# Side-chain requirements for a minibinder against a WD repeat protein

The target is WD repeat-containing protein 13-like from a seed plant (Spermatophyta), and the sequence considered here may represent a single domain of it.

Target sequence: MDHDHTGHLIFCGDAQGCIYSVTMDSRTGALSRSHRYRSSSKQKSPITTVQYRSFSLLAGGPVLLTCTKDGSLSFFSVALEVQGYLTLRCSLKLTPRIHSIRASFCPLLSLNKGEYIVAGSEDSNVYFYDLTRPKHTCVNKLQGHRFPVLVVAWNHGENFLASADMYGVVIVWKRAKTSYKGNI

The site consists mainly of β-strands and adjoining loops in the C-terminal part of the target. The starting design is a minibinder of 67 residues.

Starting sequence: SDSSSDLTAVAVLRRGPGGRFEPLPFAARVLDADSAEELFREFEEATADFLTPDEQREALRELRRRL

The predicted pose of the binder on its target:
């Protein structure tokens, strides 16, 4: 579950692969379901990731990232003025999964290079996907785990990435030292 | 330089028995972090948002022992 920048619009996923936008009345706190969408998964696979971002260069506005247990990633534009109406912008398929694999937006600090998603994998690598490329192919990977990587997460400051494998090994990654101006 | 290609590991941990995190050996570090004090500071900074203060203190103690 995630919410927009105001907290009035909430996005939820369920075990059947459906995505909901829910509006909270600012005066009463009452909840009303606004929209219901099926993820891009071809099968009824549980939603494992729902992440809102207030701005995307690709969409020119707010976006939602969703992922299913079977590895279907969906990238939606969000129309806040119509109660979080979702429009599918692109999708991609991660490899079939025995384990639930999570994905995340990468920080916007890489804006001049495109828009990226980071995800774990069952082959022990952490993969980066460039949403601006025609086939959304993997453009980079991090090697260090010896087992399937299930979780990726950015710290609050978005300057460290953590990855965790199925046997409890956690790697924390930082950008290598470069000029202070080279990666702003 | 490409920011996604520039990521390097700065801490490697394992969740041990009882839920404690223990530092593990990891690959070569960036050369300009070769002082021991800089290494410990960077480890503490990198783990601050992922570990509790007690978990950090214990992991850092073990890291010092292994170096």
């Amino acid at each position: 579950m995630d919410h927009d920048h105001t907290g009035h619009l909430i996005f939820c996923g369920d075990a059947q692969g459906c995505i909901y936008s829910v509006t909270m009345d600012s005066r009463t706190g009452a909840l009303s379901r606004s929209h219901r969408y099926r993820s891009s998964s071809k099968q009824k696979s549980p939603i494992t990731t729902v992440q809102y971002r207030s701005f995307s260069l690709l969409a020119g506005g707010p976006v939602l990232l969703t992922c299913t247990k079977d590895g279907s990633l969906s990238f939606f534009s969000v129309a806040l003025e119509v109660q979080g109406y979702l429009t599918l912008r692109c999708s991609l398929k991660l490899t079939p999964r025995i384990h639930s694999i999570r994905a995340s937006f990468c920080p916007l600090l890489s804006l001049n290079k495109g828009e990226y998603i980071v995800a774990g994998s069952e082959d022990s690598n952490v993969y980066f996907y460039d949403l601006t490329r025609p086939k959304h192919t993997c453009v980079n990977k991090l090697q260090g785990h010896r087992f399937p990587v299930l979780v990726v997460a950015w710290n609050h400051g978005e300057n460290f990435l953590a990855s965790a494998d199925m046997y409890g090994v956690v790697i924390v990654w930082k950008r290598a030292k470069t000029s202070y101006k080279g990666n702003i | 330089s490409d920011s996604s290609s520039d990521l390097t590991a700065v801490a490697v941990l394992r969740r041990g028995p009882g839920g404690r995190f223990e530092p593990l050996p990891f690959a070569a570090r960036v050369l300009d972090a070769d002082s021991a004090e800089e290494l410990f500071r960077e480890f503490e900074e990198a783990t601050a948002d992922f570990l509790t203060p007690d978990e950090q203190r214990e992991a850092l103690r073990e890291l010092r022992r292994r170096l």

The binder's first strand and the loop before it form backbone hydrogen bonds with target Gly168, Val170, Val172, Lys174 and Ala176. Alongside this pairing, the binder's first helix and the following loop cover target Phe160 and its neighbours. Each variant carries one substitution in the template, meaning the best design so far. All structures are computed rather than measured, as is every judgement that a substitution strengthens, weakens or maintains binding.

## 1. Thr8Glu

Binder Thr8, in the first strand, forms a backbone hydrogen bond with target Lys174. With glutamate here, predicted binding is essentially unchanged, and the starting design remains the template. Glu8 keeps the bond, which does not require a particular side chain, and adds a contact with target Ala176 that brings no evident benefit.

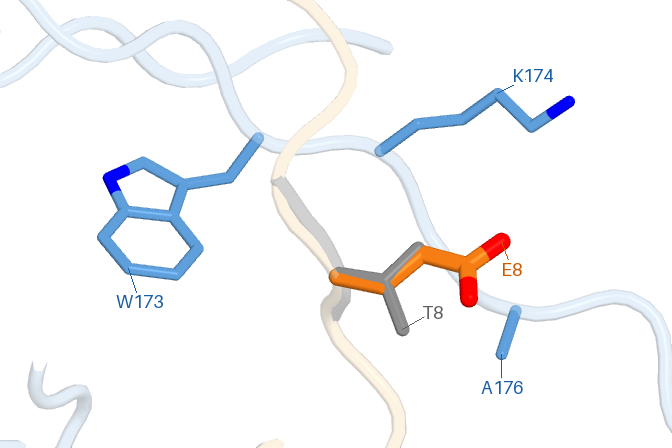
Thr8Glu beside target Trp173, Lys174 and Ala176, with the old side chain in gray, the new one in orange and target residues in blue. Only one of the repeated predictions is pictured each time, with dashes for its possible hydrogen bonds; the discussion ignores those that don't recur across predictions.

## 2. Leu24Tyr

Leu24 lies in a binder loop and rests against target Val169. Substituting tyrosine reduces predicted binding. The variant cannot be placed reliably on the target, so the cause is uncertain, although a longer, more rigid side chain may fit this small hydrophobic contact poorly.

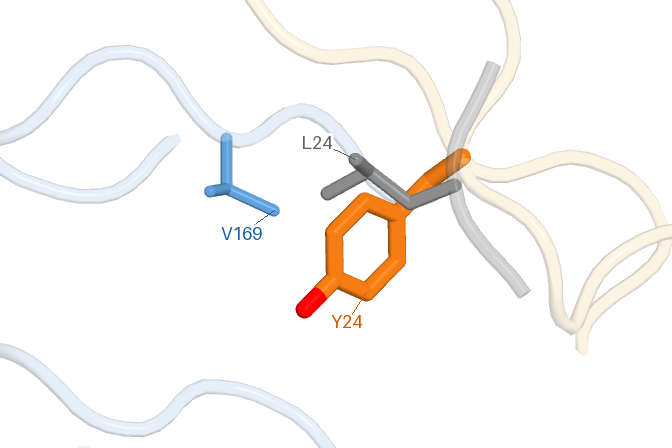
Leu24Tyr beside target Val169.

## 3. Asp32Trp

Tryptophan replaces Asp32, a binder loop residue with no persistent target contact. Predicted binding is reduced, and no dependable model of the complex emerges. The contacts do not explain this result; exchanging a charged residue for a large aromatic one might disturb the binder itself.

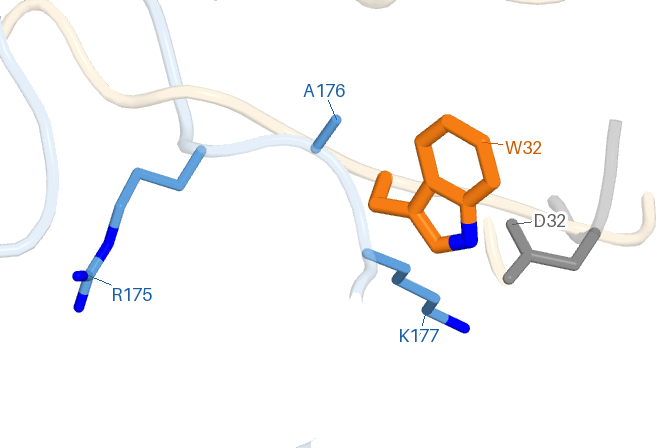
Asp32Trp, superimposed on the template's pose, with target Arg175, Ala176 and Lys177.

## 4. Phe21Ser

Phe21, in the binder's second strand, only grazes target Val170. The serine variant shows reduced predicted binding and has no well-defined position on the target. Since so little direct contact is at stake, the ring may matter chiefly for the binder's own packing.

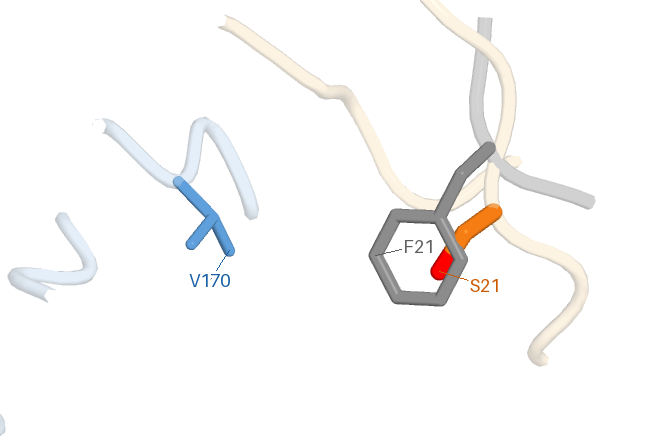
Phe21Ser near target Val170.

## 5. Val10Met

Val10, in the binder's first strand, pairs with the backbone of target Val172 and packs against target Phe160, Val172 and Lys174. Methionine at this position reduces predicted binding. The resulting arrangement is uncertain, but a short, β-branched side chain favors strand geometry and plausibly fits this space better than a long, flexible one.

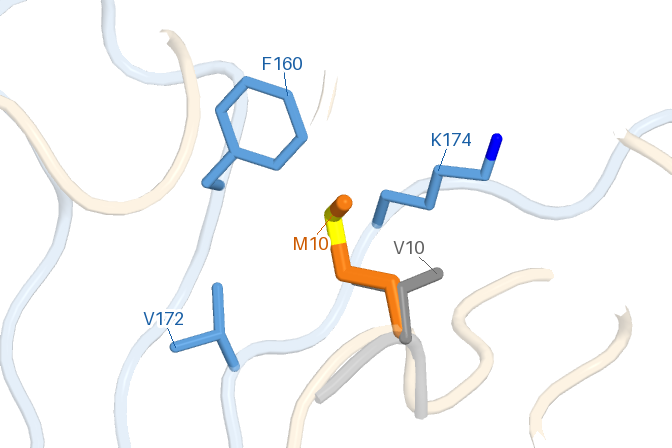
Val10Met among target Phe160, Val172 and Lys174.

## 6. Asp49Tyr

Binder Asp49, in the loop after the first helix, lies against target Asn155 and hydrogen-bonds to it. When it becomes tyrosine, predicted binding is reduced. No new contacts can be assigned with confidence; a bulky ring may be unable to reproduce the short polar interaction of the carboxylate.

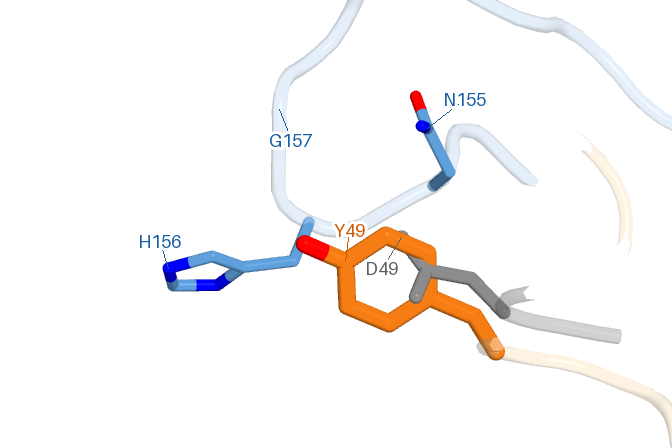
Asp49Tyr, superimposed on the template's pose, with target Asn155, His156 and Gly157.

## 7. Leu7Tyr

Leu7 begins the binder's first strand and sits among target Phe128, Leu142, Trp173, Lys174 and Arg175. With tyrosine in its place, predicted binding is greatly improved, and this variant becomes the template.

Tyr7 retains these neighbours and also reaches target Trp154 and Ile184. Its ring probably fills this largely aromatic pocket more completely than leucine does. Elsewhere, binder Glu45 gains a hydrogen bond to target Asn159 and binder Phe50 meets target Val170, so better seating of the whole binder may contribute.

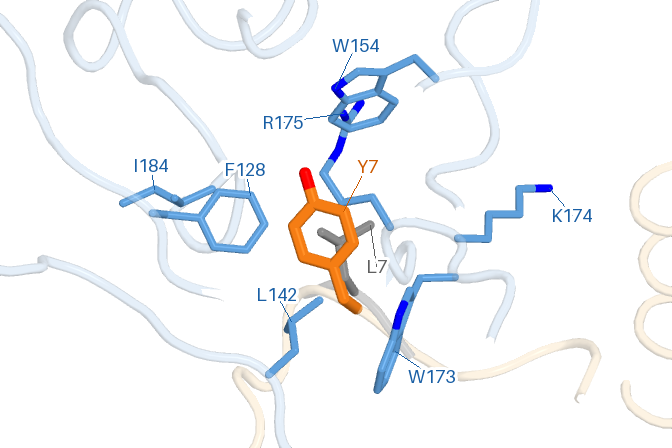
Leu7Tyr among target Phe128, Leu142, Trp154, Trp173, Lys174, Arg175 and Ile184.

## 8. Thr8Glu

Glutamate now replaces binder Thr8 in the Tyr7 template, where the threonine still pairs with the backbone of target Lys174. Predicted binding is greatly reduced. Glu8 preserves the pairing but does not pack against target Ala176 as it did before. Binder Glu45 loses target Asn159 and binder Phe50 loses target Val170, while binder Leu24 and Asp49 gain contacts. A substitution that was neutral in the starting design thus appears to disturb the seating that accompanies Tyr7.

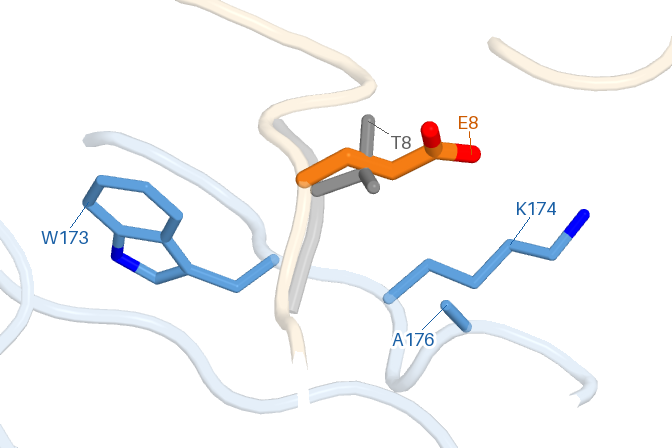
Thr8Glu in the Tyr7 template, beside target Trp173, Lys174 and Ala176.

## 9. Asp6Glu

Binder Asp6, just before the first strand, pairs with the backbone of target Ala176 and hydrogen-bonds to the backbone of target Asn183 and Ile184. Lengthening it to glutamate sharply reduces predicted binding. Glu6 keeps the pairing but trades the other bonds for a salt bridge to target Arg175, and the Glu45 and Phe50 contacts that the binder gained with Tyr7 disappear. As the charge is the same, side-chain reach is the likely difference.

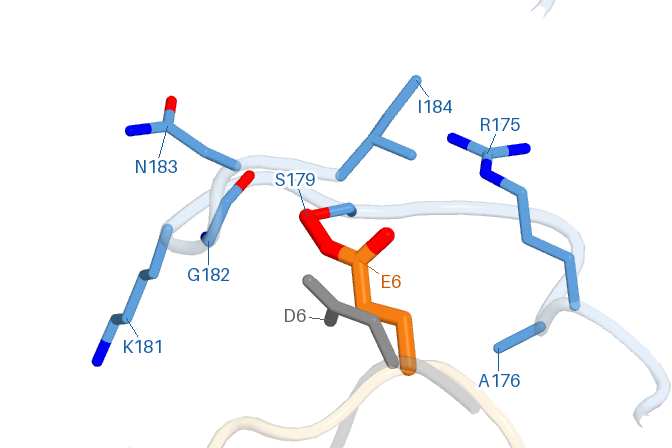
Asp6Glu with target Arg175, Ala176, Asn183, Ile184 and nearby residues.

## 10. Phe50Ile

Phe50, in the loop following the binder's first helix, covers target Val170 and Val172. Predicted binding is much reduced when isoleucine takes its place, and the binder's placement becomes uncertain. The smaller, branched side chain may not span the surface that a flat ring covers.

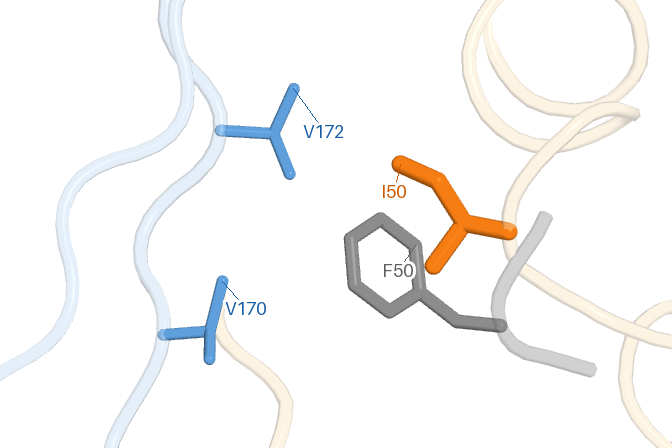
Phe50Ile, superimposed on the template's pose, with target Val170 and Val172.

## 11. Ala11Glu

Ala11, in the binder's first strand, touches target Val172 and pairs with its backbone. Glutamate here strongly reduces predicted binding. No reliable complex is obtained, but a larger, charged group would probably be costly to accommodate against a hydrophobic valine.

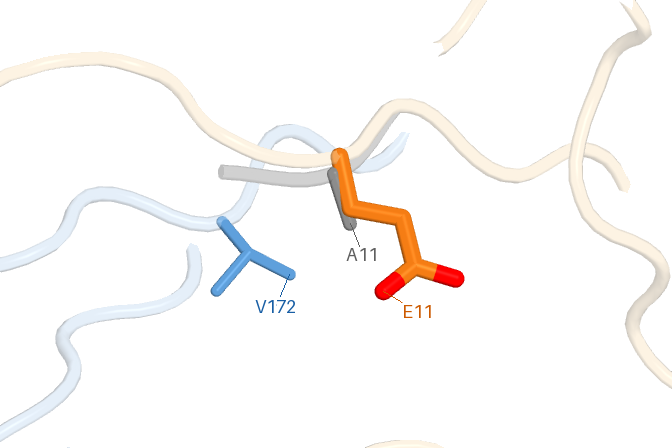
Ala11Glu beside target Val172.

## 12. Phe21Tyr

This substitution adds a hydroxyl to binder Phe21, which makes only glancing contact with target Val170. Predicted binding is greatly reduced. Tyr21 remains just as peripheral, so local contacts offer no explanation. Further away, binder Phe50 leaves target Val170 and meets Trp154, and binder Glu45 loses target Asn159. Together with the serine variant, this suggests that position 21 needs a nonpolar ring to support the binder's structure.

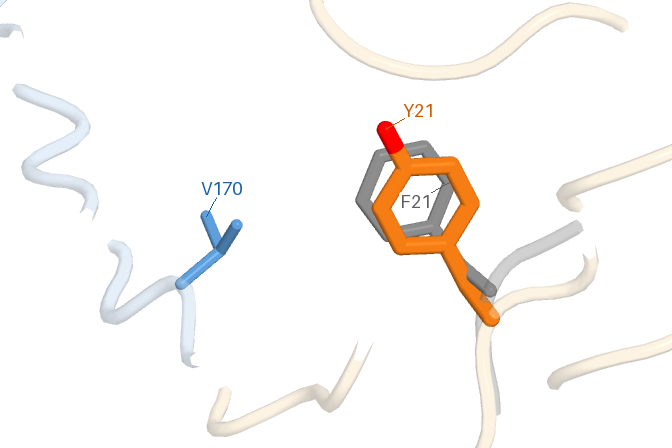
Phe21Tyr near target Val170.

## 13. Val10Leu

Leucine replaces binder Val10, which lies against target Phe160, Val172 and Lys174 within the strand pairing. The reduction in predicted binding is large, and the bound geometry is unresolved. Leucine and methionine are both hydrophobic, but both are larger than valine and lack its β-branch, which points to a requirement for shape.

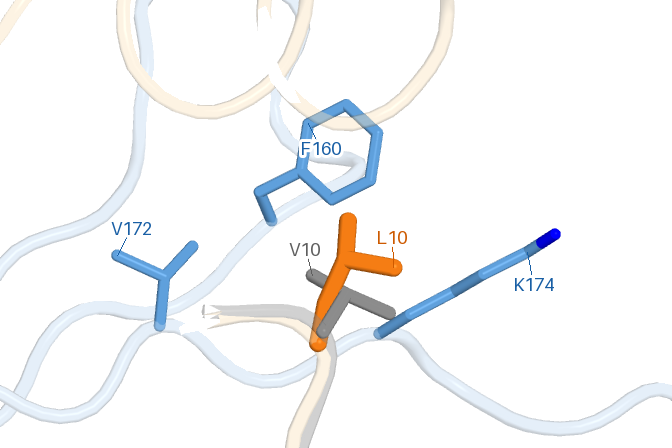
Val10Leu among target Phe160, Val172 and Lys174.

## 14. Phe50Trp

Binder Phe50, resting on target Val170 and Val172, is enlarged to tryptophan. Predicted binding is sharply reduced. Trp50 touches target Trp154, Asn155, Phe160, Ala162 and Val172 but not Val170, and the losses elsewhere include the backbone bond between binder Arg15 and target Gly168. The larger ring seems to gain its contacts at the expense of strand pairing. Given the isoleucine result, phenylalanine appears to be the closest fit of the three.

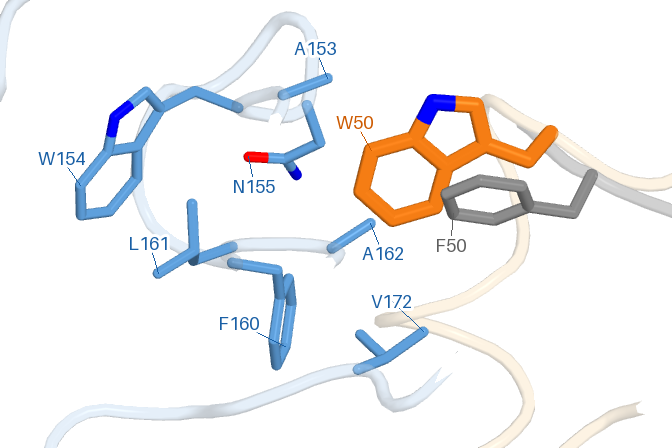
Phe50Trp, with the template superimposed on the variant's pose, near target Trp154, Asn155, Phe160, Ala162 and Val172.

## 15. Ser1Leu

Ser1, at the binder's N-terminus, has no lasting contact with the target. Changing it to leucine greatly reduces predicted binding. Leu1 finds no stable partner either, leaving the effect without a local explanation. Binder Glu45 and Phe50 again lose target Asn159 and Val170, respectively. The recurrence of these losses after unrelated substitutions suggests that the template's modelled seating is easily perturbed.

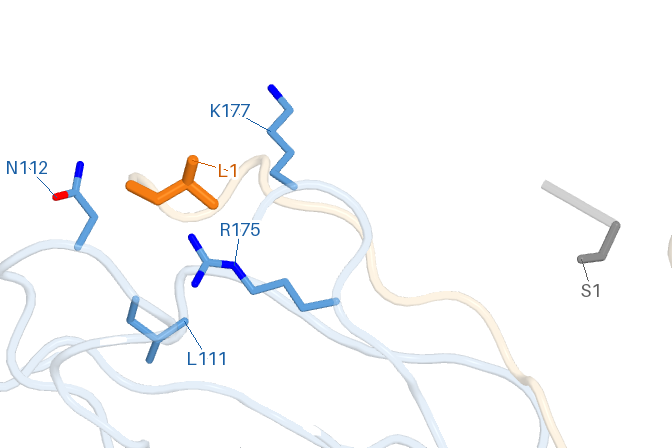
Ser1Leu, with the template superimposed on the variant's pose, and target Leu111, Asn112, Arg175 and Lys177.

## 16. Glu42Asp

Glu42, in the binder's first helix, lies against target Lys174 and forms a salt bridge with it. Shortening it to aspartate improves predicted binding, and the variant, which also carries Tyr7, becomes the template.

Asp42 keeps the salt bridge, packs against target Phe160 and Tyr180, and hydrogen-bonds to Tyr180. The pose shifts, bringing binder Thr8 and Val10 against target Tyr180 and binder Ala9 against target Ile184. The shorter side chain probably leaves room for the target's tyrosine to settle between the binder's helix and strand while still pairing with the lysine.

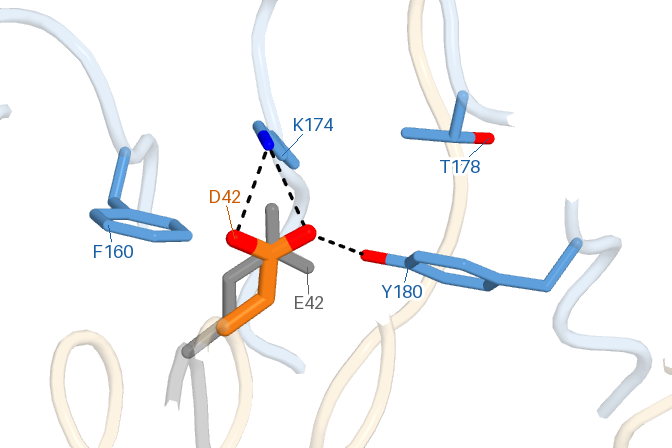
Glu42Asp with target Phe160, Lys174, Thr178 and Tyr180.

## 17. Ser3Tyr

Ser3, in the binder's N-terminal loop, lightly brushes target Tyr116. Substitution with tyrosine leaves predicted binding about the same, so the template is retained. Tyr3 packs against target Cys106, Pro107, Leu109, Tyr116, Phe128 and Trp154 and hydrogen-bonds to the Pro107 backbone. Its own backbone bonds to target Asn140, while binder Ser4 loses the equivalent bond. The cost of ordering a flexible terminus may offset the added packing.

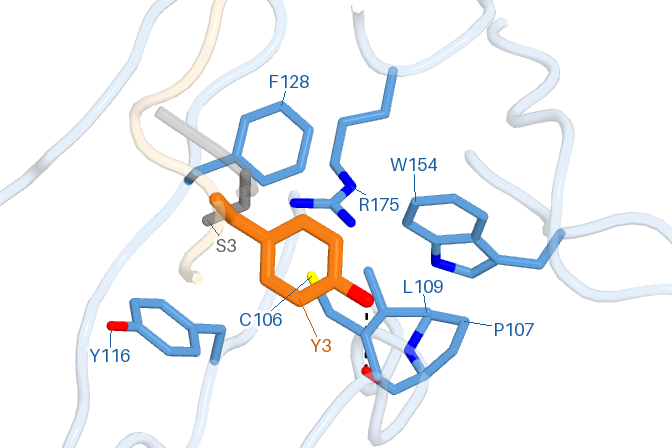
Ser3Tyr among target Cys106, Pro107, Leu109, Tyr116, Phe128 and Trp154.

## The final design

The best design overall combines Leu7Tyr and Glu42Asp. Its predicted binding is greatly improved over that of the starting design, and its interface is modelled with confidence.

Final sequence: SDSSSDYTAVAVLRRGPGGRFEPLPFAARVLDADSAEELFRDFEEATADFLTPDEQREALRELRRRL

The original strand pairing persists, and binder Tyr7 now also hydrogen-bonds to target Arg175. The target's C-terminal segment lies along the binder, with target Lys181 and Asn183 pairing with Arg29 and Ala27 of the binder's third strand. Binder Ser35 and Glu38 hydrogen-bond to target Ser179, and binder Leu39 helps enclose target Tyr180.

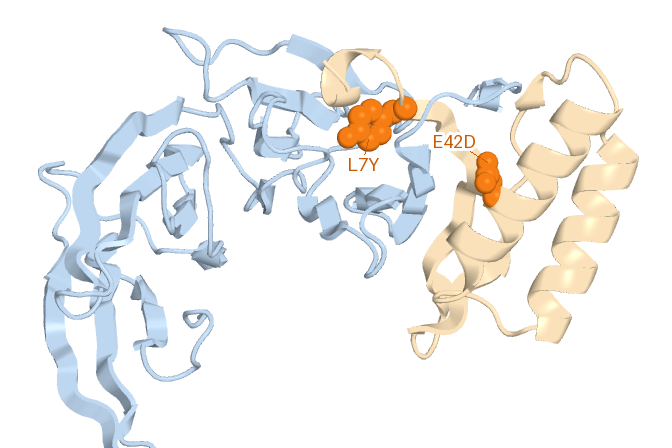
The final complex, with the target in pale blue, the binder in pale orange and the substituted side chains, Tyr7 and Asp42, as orange spheres.

## What the target asks of a binder

The predictions favor a binder strand that pairs with the target backbone from Gly168 to Ala176, flanked by closely fitted side chains. On the binder, they favor tyrosine at position 7 for the pocket lined by target Phe128, Leu142, Trp154 and Trp173, and a short acidic residue at position 42 to engage both target Lys174 and Tyr180. The hydrophobic surface around target Phe160, Val170 and Val172 is best matched, among the residues tried, by binder Val10, Ala11 and Phe50. Supporting binder positions favor aspartate at 6 and 49, phenylalanine at 21, leucine at 24 and, alongside Tyr7, threonine at 8.

The predictions disfavor longer side chains at binder positions 6 and 10, glutamate at 11, polar groups at 21, and either isoleucine or tryptophan at 50. They also argue against bulky hydrophobic residues at positions 1 and 32, where the original residues have no steady partner. Additional contacts alone do not ensure better predicted binding: the favored side chains are those that fit the available space while leaving the strand pairing intact.